The target is the flagellar biosynthesis protein FlgN from Desulfurobacterium.

Target sequence: MNVKEELDTLVKLLEEENILLKKGITEPKAADRLLQISKEKRNILAELAKLEAKDLNPFKETIEKIEELNKRNSLLLLNNMDMLEETVKALIPEEYIEVYSKDGKLAQNRSIFGKKV

Starting minibinder: EEEEEEEPERERLFGELLRKFQALIRAYKRAMEDGNEEAVEEYFAELLEAFEEIKAILKYYVRELRREDGGDDGEAYQKLKYVLRDDDDDDDD

Structure prediction before any mutation:
């Protein structure tokens, strides 16, 4: 395993993740790419977890950058999800999505589709 | 070929998905506050998957609503269209 190459790949993935999250997850194909990045990050992190601290010490600055980017990206995803939640809630009131069934029709939930077919 | 007997089931699944999404957001916030980086990464992926599921269901309902009414329904449809903007072409980048 080349530790420097793995860490550099992780930085590149996090930087791409940052760009996608800043543009917003509603951009076409952004969520798909973010999921691919998440999988690649987990694979790299699993390999790095096998190492001892002494093997990582030469790369302390890069590791700190990775930790900072990851924290920043986690906050960006949260911001994206909060905005999406607010948008969906404005269309579908929470009490409108009740579990009670009145007639067995779509109207029982009174979603954004009104009484619905 | 609408599935009339399955419309109530679809609405129930949509409601469950929305509640799951909201619960994931709260869990994600909690994991971040607790400094639980492993949970944050796991919830990160789960939130993205939930978003894709919500998008797919909303696209279905928007298409069914347009077909039945013959047009958009004003503000609600436009907000959904913004959230659901998905380009079938490769020119979105």
């Amino acid at each position: 395993m080349n530790v420097k190459e793995e860490l550099d790949t992780l930085v590149k993935l996090l930087e791409e993740e940052n760009i996608l999250l800043k543009k917003g997850i509603t951009e076409p194909k952004a969520a798909d790419r973010l999921l691919q990045i998440s999988k690649e990050k987990r694979n790299i992190l699993a390999e790095l977890a096998k190492l001892e601290a002494k093997d990582l010490n030469p790369f302390k600055e890069t590791i700190e950058k990775i930790e900072e980017l990851n924290k920043r990206n986690s906050l960006l995803l949260l911001n994206n999800m909060d905005m999406l939640e607010e948008t969906v809630k404005a269309l579908i009131p929470e009490e409108y999505i009740e579990v009670y069934s009145k007639d067995g029709k779509l109207a029982q939930n009174r979603s954004i589709f009104g009484k619905k077919v | 070929e609408e599935e009339e007997e399955e419309e109530p089931e679809r609405e129930r699944l949509f409601g469950e998905l929305l509640r799951k999404f909201q619960a994931l957001i709260r869990a994600y916030k909690r994991a971040m506050e607790d400094g639980n980086e492993e949970a944050v990464e796991e919830y990160f992926a789960e939130l993205l998957e939930a978003f894709e599921e919500i998008k797919a269901i909303l696209k279905y309902y928007v298409r069914e609503l347009r077909r039945e009414d013959g047009g958009d329904d004003g503000e609600a449809y436009q907000k959904l269209k913004y959230v659901l903007r998905d380009d079938d072409d490769d020119d979105d980048d």

All structures and binding outcomes here were predicted by computation, and none was measured.

## Variant 1

Glu11Lys + Tyr28Phe + Met32Leu changed the binder's first helix. Glu11 had hydrogen-bonded to target Ser111. Tyr28 had bonded to the backbone of target Ser74 and lain against Leu77 and Leu78, while Met32 touched Ser74, Leu75 and Leu78.

The predicted consequence was greatly weakened binding. The binder shifted, Lys11 met target Tyr96, and Phe28 and Leu32 settled around target Leu77. Both hydrogen bonds vanished, which may have contributed, but no single swap could be blamed.

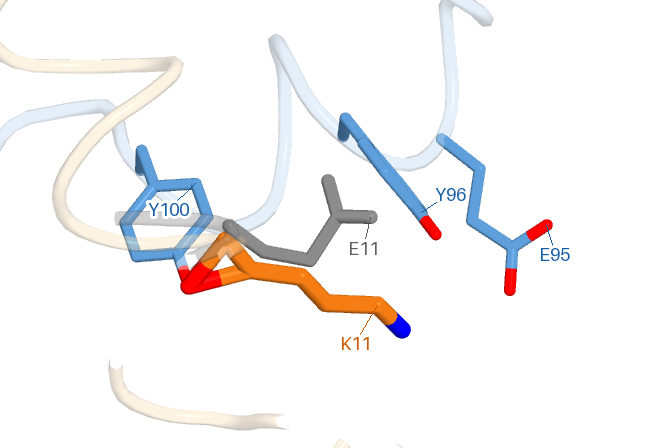
Glu11Lys near target Glu95, Tyr96 and Tyr100, with the old binder overlaid on the new pose (old side chain gray, new orange, target blue). In every panel, a dashed line is a polar contact in that particular model; the description keeps to bonds found in a majority of the models.

## Variant 2

In Tyr61Arg + Leu65Gln + Asp89Pro, only Tyr61, on helix 2, had held a steady contact, with target Phe113.

The modelled effect was unfavorable for binding. None of the new residues engaged the target, the binder moved, and its Gln22 lost a hydrogen bond to target Glu85. Putting polar side chains at two hydrophobic positions may have unsettled the fit.

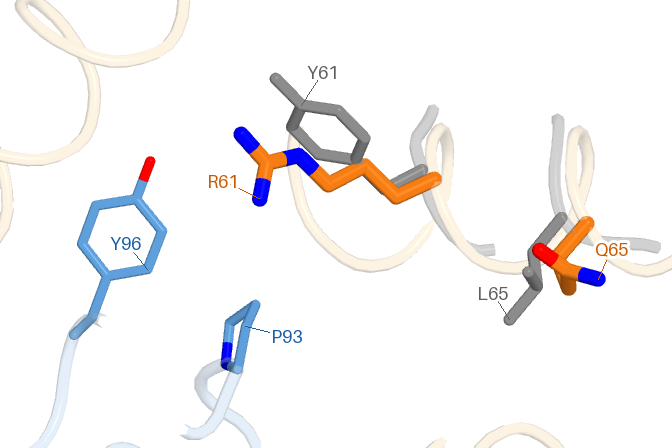
Tyr61Arg and Leu65Gln near target Pro93 and Tyr96, with the old binder overlaid.

## Variant 3

Pro8Glu + Tyr28Phe replaced a proline with no stable target contact and removed the hydroxyl that bonded to target Ser74.

Checked in silico, this looked like a downgrade. Glu8 found no partner, and Phe28 slid onto target Leu77 and Met81 as the binder shifted. The hydroxyl may have helped position helix 1 in this design.

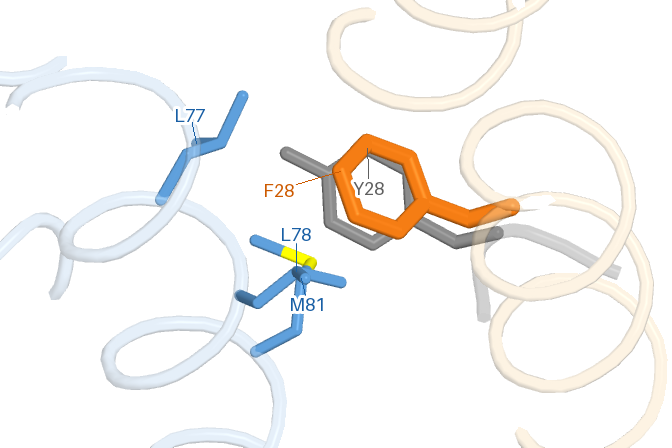
Tyr28Phe beside target Leu77, Leu78 and Met81, with the old binder overlaid.

## Variant 4

Glu38Val + Phe44Gln + Leu65Ala all fell on helix 2. Only Phe44 had been engaged, against target Glu17, Leu21 and Leu77.

All told, the variant was predicted to bind about as well as the working design. Gln44 kept Leu77 and hydrogen-bonded to Glu17, perhaps offsetting the lost ring. The swaps were not kept.

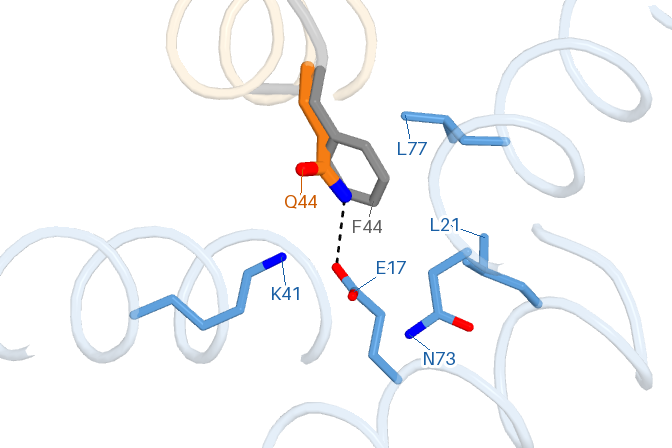
Phe44Gln among target Glu17, Leu21, Lys41, Asn73 and Leu77.

## Variant 5

In Glu7Lys + Lys29Tyr + Tyr61Met, Glu7 had lacked a steady partner, Lys29 had rested on target Leu78, and Tyr61 on Phe113.

For predicted binding, this was a step backward. The binder docked differently, with Tyr29 on target Leu91 and Met61 on Leu34 and Leu77. Such a rearrangement said little about each swap's fit at its original site.

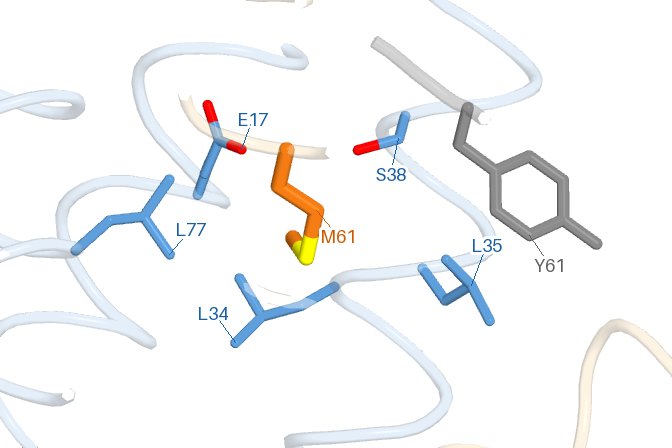
Tyr61Met near target Glu17, Leu34, Leu35, Ser38 and Leu77, with the old binder overlaid.

## Variant 6

Glu38Ala + Val40Ala + Arg85Asp changed the unengaged Glu38, a valine grazing target Ser74, and an arginine on helix 3. Arg85 had hydrogen-bonded to target Thr26 and formed a salt bridge with Glu27.

The computed result was much weaker binding. The binder shifted, and none of the new residues held a contact. Charge reversal was the likeliest cause, since a short, acidic aspartate cannot replace that bridge.

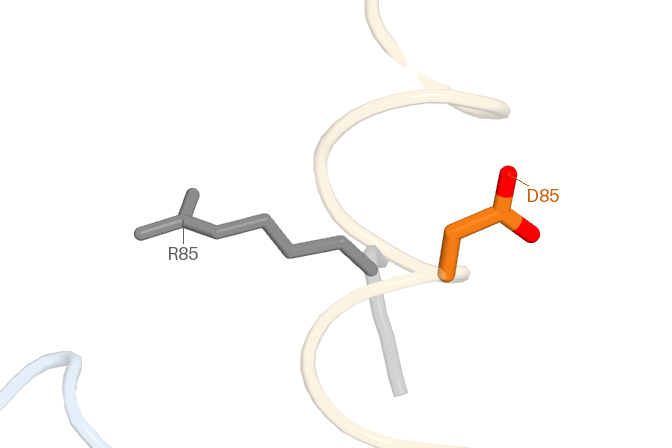
Arg85Asp with the old binder overlaid and no target residue close enough to draw.

## Variant 7

Before Glu11Gln + Glu49Met + Leu80Met, the binder's Glu11 had bonded to target Ser111, Glu49 had touched Leu35, and Leu80 had touched Leu91.

The predicted consequence was preserved binding, and the working design stayed. Both methionines kept their predecessors' partners, while Gln11 met target Tyr96 and made a backbone hydrogen bond with Tyr100. These looked like even trades.

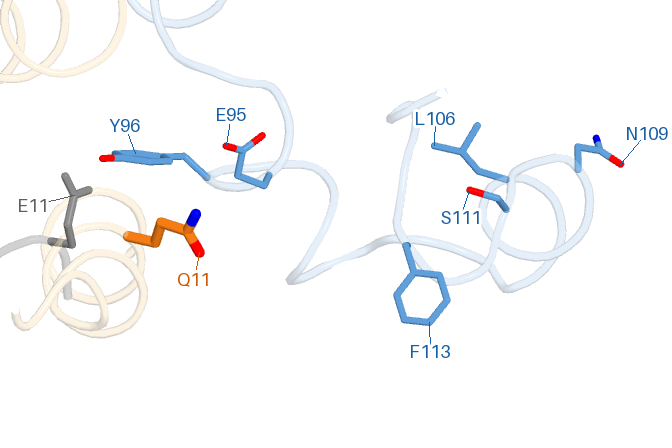
Glu11Gln near target Tyr96, Ser111 and Phe113.

## Variant 8

Tyr28Phe + Leu48Tyr removed the hydroxyl facing target Ser74 and enlarged a helix 2 leucine nestled against target Ala31, Leu34 and Leu35.

The modelled effect on binding was unfavorable. The binder adopted another pose, with Phe28 on target Leu91 and Tyr48 without a stable partner. Tyrosine may have been too bulky there, though Tyr28Phe had already accompanied two losses.

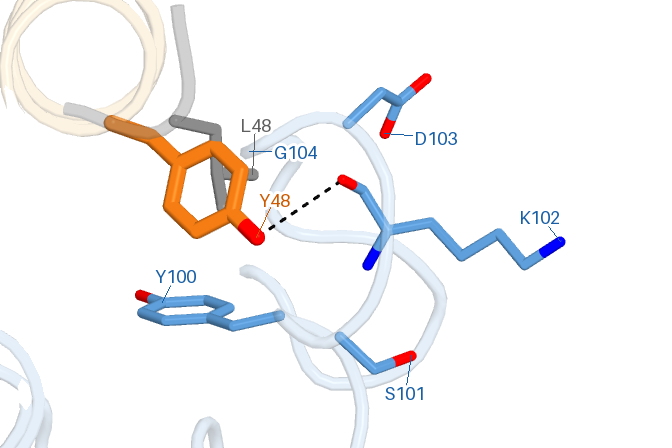
Leu48Tyr near target Tyr100 through Gly104, with the old binder overlaid.

## Variant 9

Glu7Lys + Tyr61Val changed the unengaged Glu7 and shrank the residue resting on target Phe113.

In silico, it looked like a wash and was not adopted. Lys7 only brushed target Arg110, and Val61 held no contact, suggesting that the ring's contact with Phe113 was dispensable.

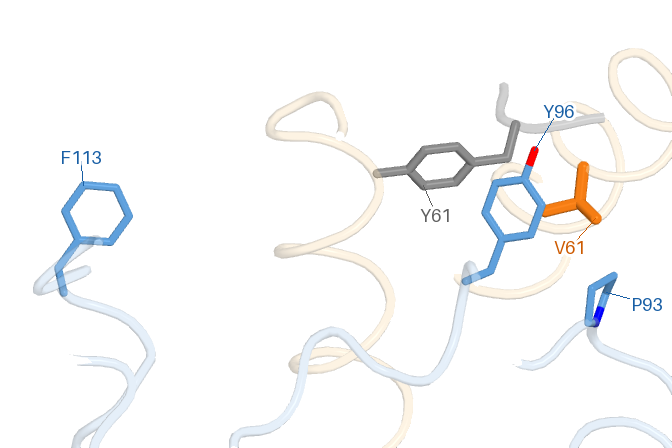
Tyr61Val near target Pro93, Tyr96 and Phe113.

## Variant 10

Glu11Leu + Glu52Ile + Tyr61Leu replaced the partners of target Ser111 and Phe113, along with Glu52 on helix 2. That glutamate had touched target Ala31 and sat close to the similarly charged Asp32.

Overall, this variant was predicted to bind more strongly, and it became the working design. Leu11 lay against target Tyr100, Ile52 touched Ala31 and Asp32, and Leu61 had no steady partner. Relieved repulsion and new hydrophobic contact were both plausible reasons.

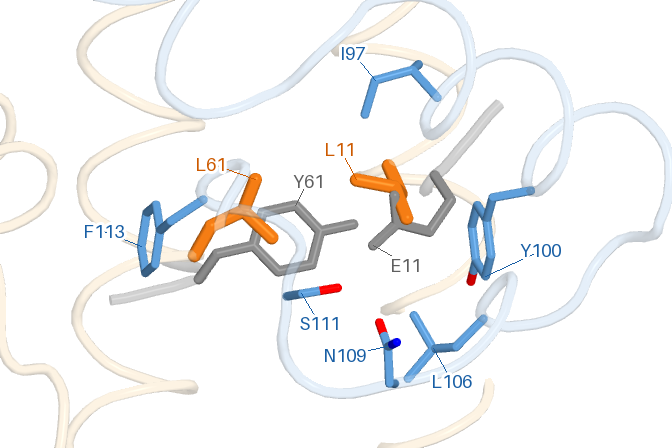
Glu11Leu and Tyr61Leu near target Ile97, Tyr100, Ser111 and Phe113.

## Variant 11

Ile25Lys + Ala45Ile + Leu80Tyr made one swap in each helix. Ile25 had touched target Met81 and Glu85, Ala45 had grazed Leu35, Ser38 and Arg42, and Leu80 had contacted Leu91 and Phe113.

Predicted binding improved on the working design, and all three were carried forward. In a shifted pose, Lys25 lay along target Leu78 and Met81 and formed salt bridges with Asp82 and Glu85. Ile45 reached target Ser38, and Tyr80 covered Thr87 and Leu91. Lysine's greasy stem and charged tip seemed well suited to that mixed patch, though its share was not isolated.

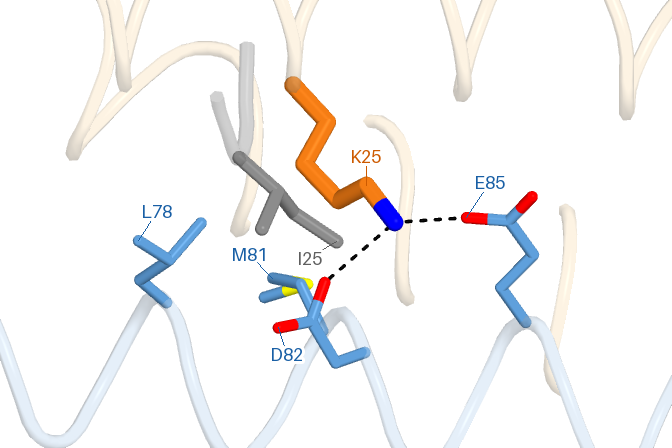
Ile25Lys among target Leu78, Met81, Asp82 and Glu85.

## Variant 12

In Met32Phe + Ile57Val + Leu65Val, Met32 had rested on target Ser74 and Leu75, while Ile57 and Leu65 had skimmed Ile92 and Leu91, respectively.

Computed binding was weaker. Phe32 added target Lys71, Val57 lost touch, and Val65 met Phe113. The binder shifted, pulling its Lys25 off target Leu78 and its Ile54 off Leu84, losses that perhaps outweighed the new contacts.

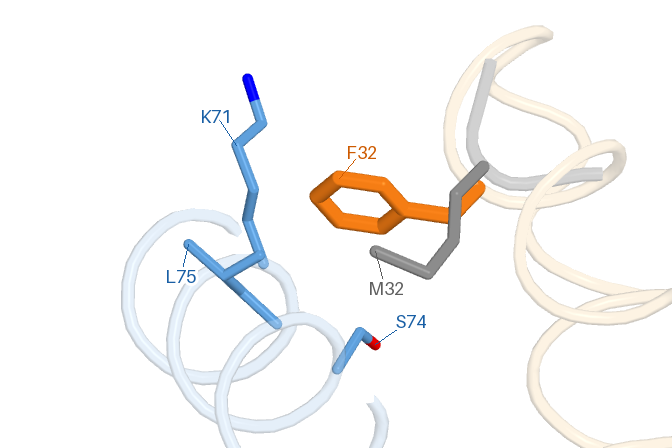
Met32Phe beside target Lys71, Ser74 and Leu75, with the old binder overlaid.

## Variant 13

Val40Pro + Glu49Lys + Val62Leu altered helix 2. Glu49 had leaned on target Leu35, and the valines had lightly touched Ser74 and Leu91, respectively.

The predicted consequence was sharply weakened binding. Lys49 kept Leu35, Leu62 reached Leu91, and Pro40 had no partner. These contacts hardly explained the drop, but proline lacks a backbone NH and may have strained the helix.

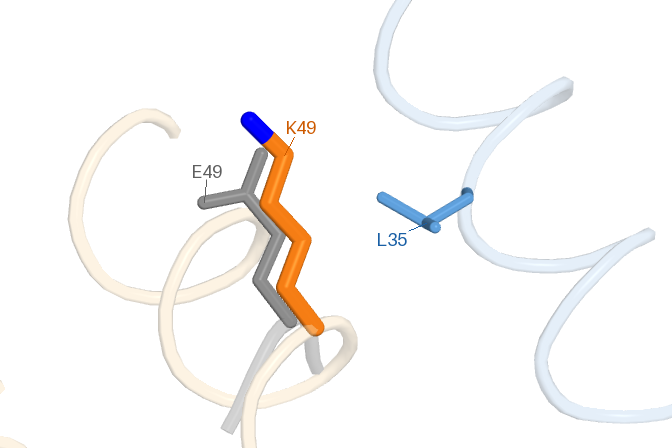
Glu49Lys beside target Leu35.

## Variant 14

Gln22Arg + Tyr28Phe replaced two hydrogen-bonding residues on helix 1, the partners of target Glu85 and Ser74.

The modelled effect was neutral for binding, so neither was kept. Arg22 formed a salt bridge with Glu85, and Phe28 stayed on Ser74, Leu77 and Leu78. The hydroxyl was evidently not always needed, perhaps because Lys25 or Arg22 now steadied the helix.

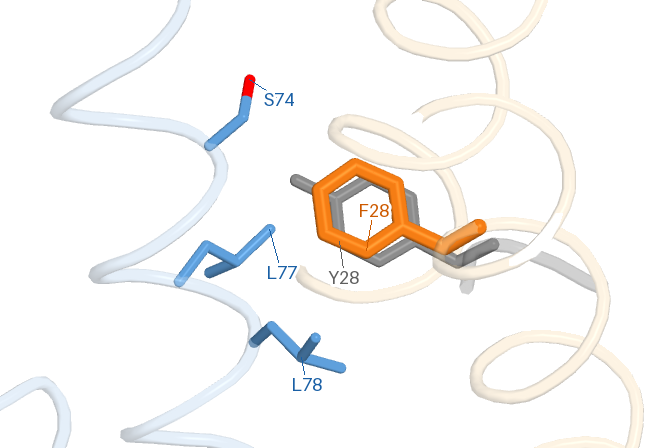
Tyr28Phe against target Ser74, Leu77 and Leu78.

## Variant 15

Glu38Val + Phe51Ala changed the unengaged Glu38 and removed a helix 2 ring that had touched target Ile25, Thr26, Ala31 and Leu84.

Checked in silico, it looked like an upgrade and became the working design. Ala51 touched target Met81, binder Leu18 reached target Lys89, and binder Asp86 bonded to the backbone of target Lys29. Val38 remained unengaged, so the smaller residue at 51 may have let the proteins settle together better, though it was never tested alone.

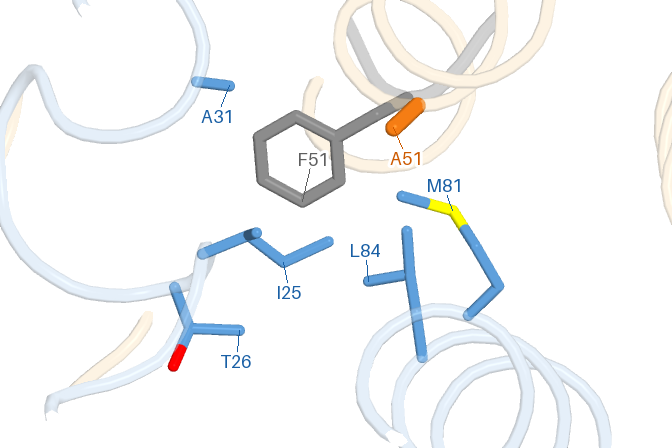
Phe51Ala near target Ile25, Thr26, Ala31, Met81 and Leu84.

## Variant 16

Before Pro8Glu + Gln22Arg + Met32Leu, Pro8 had grazed target Tyr96, Gln22 had bonded to Glu85, and Met32 had touched Ser74 and Leu75.

All told, the variant was expected to bind about the same and was set aside. Glu8 met Tyr96, while Leu32 made only glancing contacts. Arg22 bridged to Glu85 but approached target Lys89, whose positive charge may have cancelled the benefit.

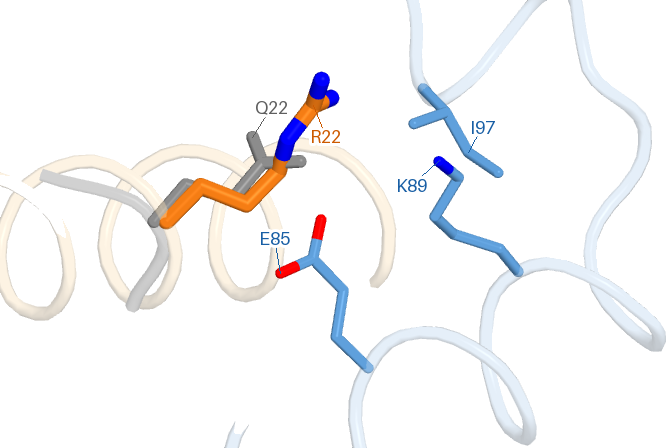
Gln22Arg near target Glu85, Lys89 and Ile97.

## Variant 17

Pro8Glu + Tyr28Phe + Phe44Gln replaced the proline grazing target Tyr96, the tyrosine bonded to Ser74, and the ring on Glu17 and Leu77.

For predicted binding, this was neither a clear gain nor a loss, and it was not kept. Glu8 barely engaged, Phe28 retained the ring's contacts, and Gln44 hydrogen-bonded to target Glu17 and Ser38. Those bonds may have balanced the binder's Leu47 and Leu48 coming off target Leu77.

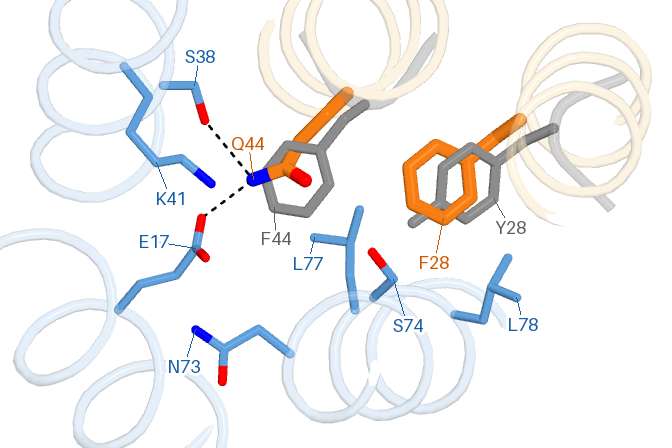
Phe44Gln and Tyr28Phe near target Glu17, Ser38, Ser74, Leu77 and Leu78.

## The final design and what FlgN wants

The best design was variant 15, carrying Glu11Leu + Ile25Lys + Glu38Val + Ala45Ile + Phe51Ala + Glu52Ile + Tyr61Leu + Leu80Tyr. It was predicted to bind far better than the start, with a confidently modelled interface.

Final sequence: EEEEEEEPERLRLFGELLRKFQALKRAYKRAMEDGNEVAVEEYFIELLEAAIEIKAILKYLVRELRREDGGDDGEAYQKYKYVLRDDDDDDDD

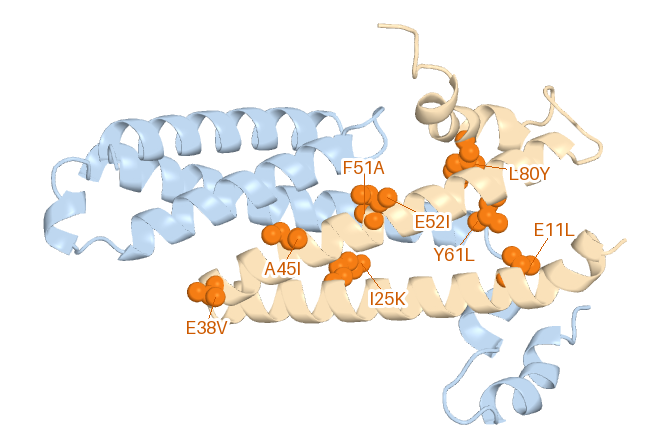
The final complex, with the target pale blue, the binder pale orange and the changed side chains as orange spheres.

The predictions favored hydrophobic coverage of target Leu77, Leu78, Met81 and Val88 by the binder's Leu18, Phe21, Tyr28, Leu47, Ile54 and Leu58. They also favored binder Leu48 on target Leu34 and Leu35, Leu11 near target Tyr96, and Leu61 and Tyr80 around target Leu91. Binder position 51 did well small, 52 uncharged, and 25 and 85 positive, facing target Asp82 and Glu85 on one side and Glu27 on the other. Position 22 accepted glutamine or arginine, 44 phenylalanine or glutamine, and 28 either tyrosine or, in later designs only, phenylalanine.

The predictions argued most against variants carrying an acid at binder position 85, proline at 40, or Glu11Lys + Tyr28Phe + Met32Leu together, and less strongly against bulky rings at 32 or 48. Since every swap came in a group, these preferences remained inferences.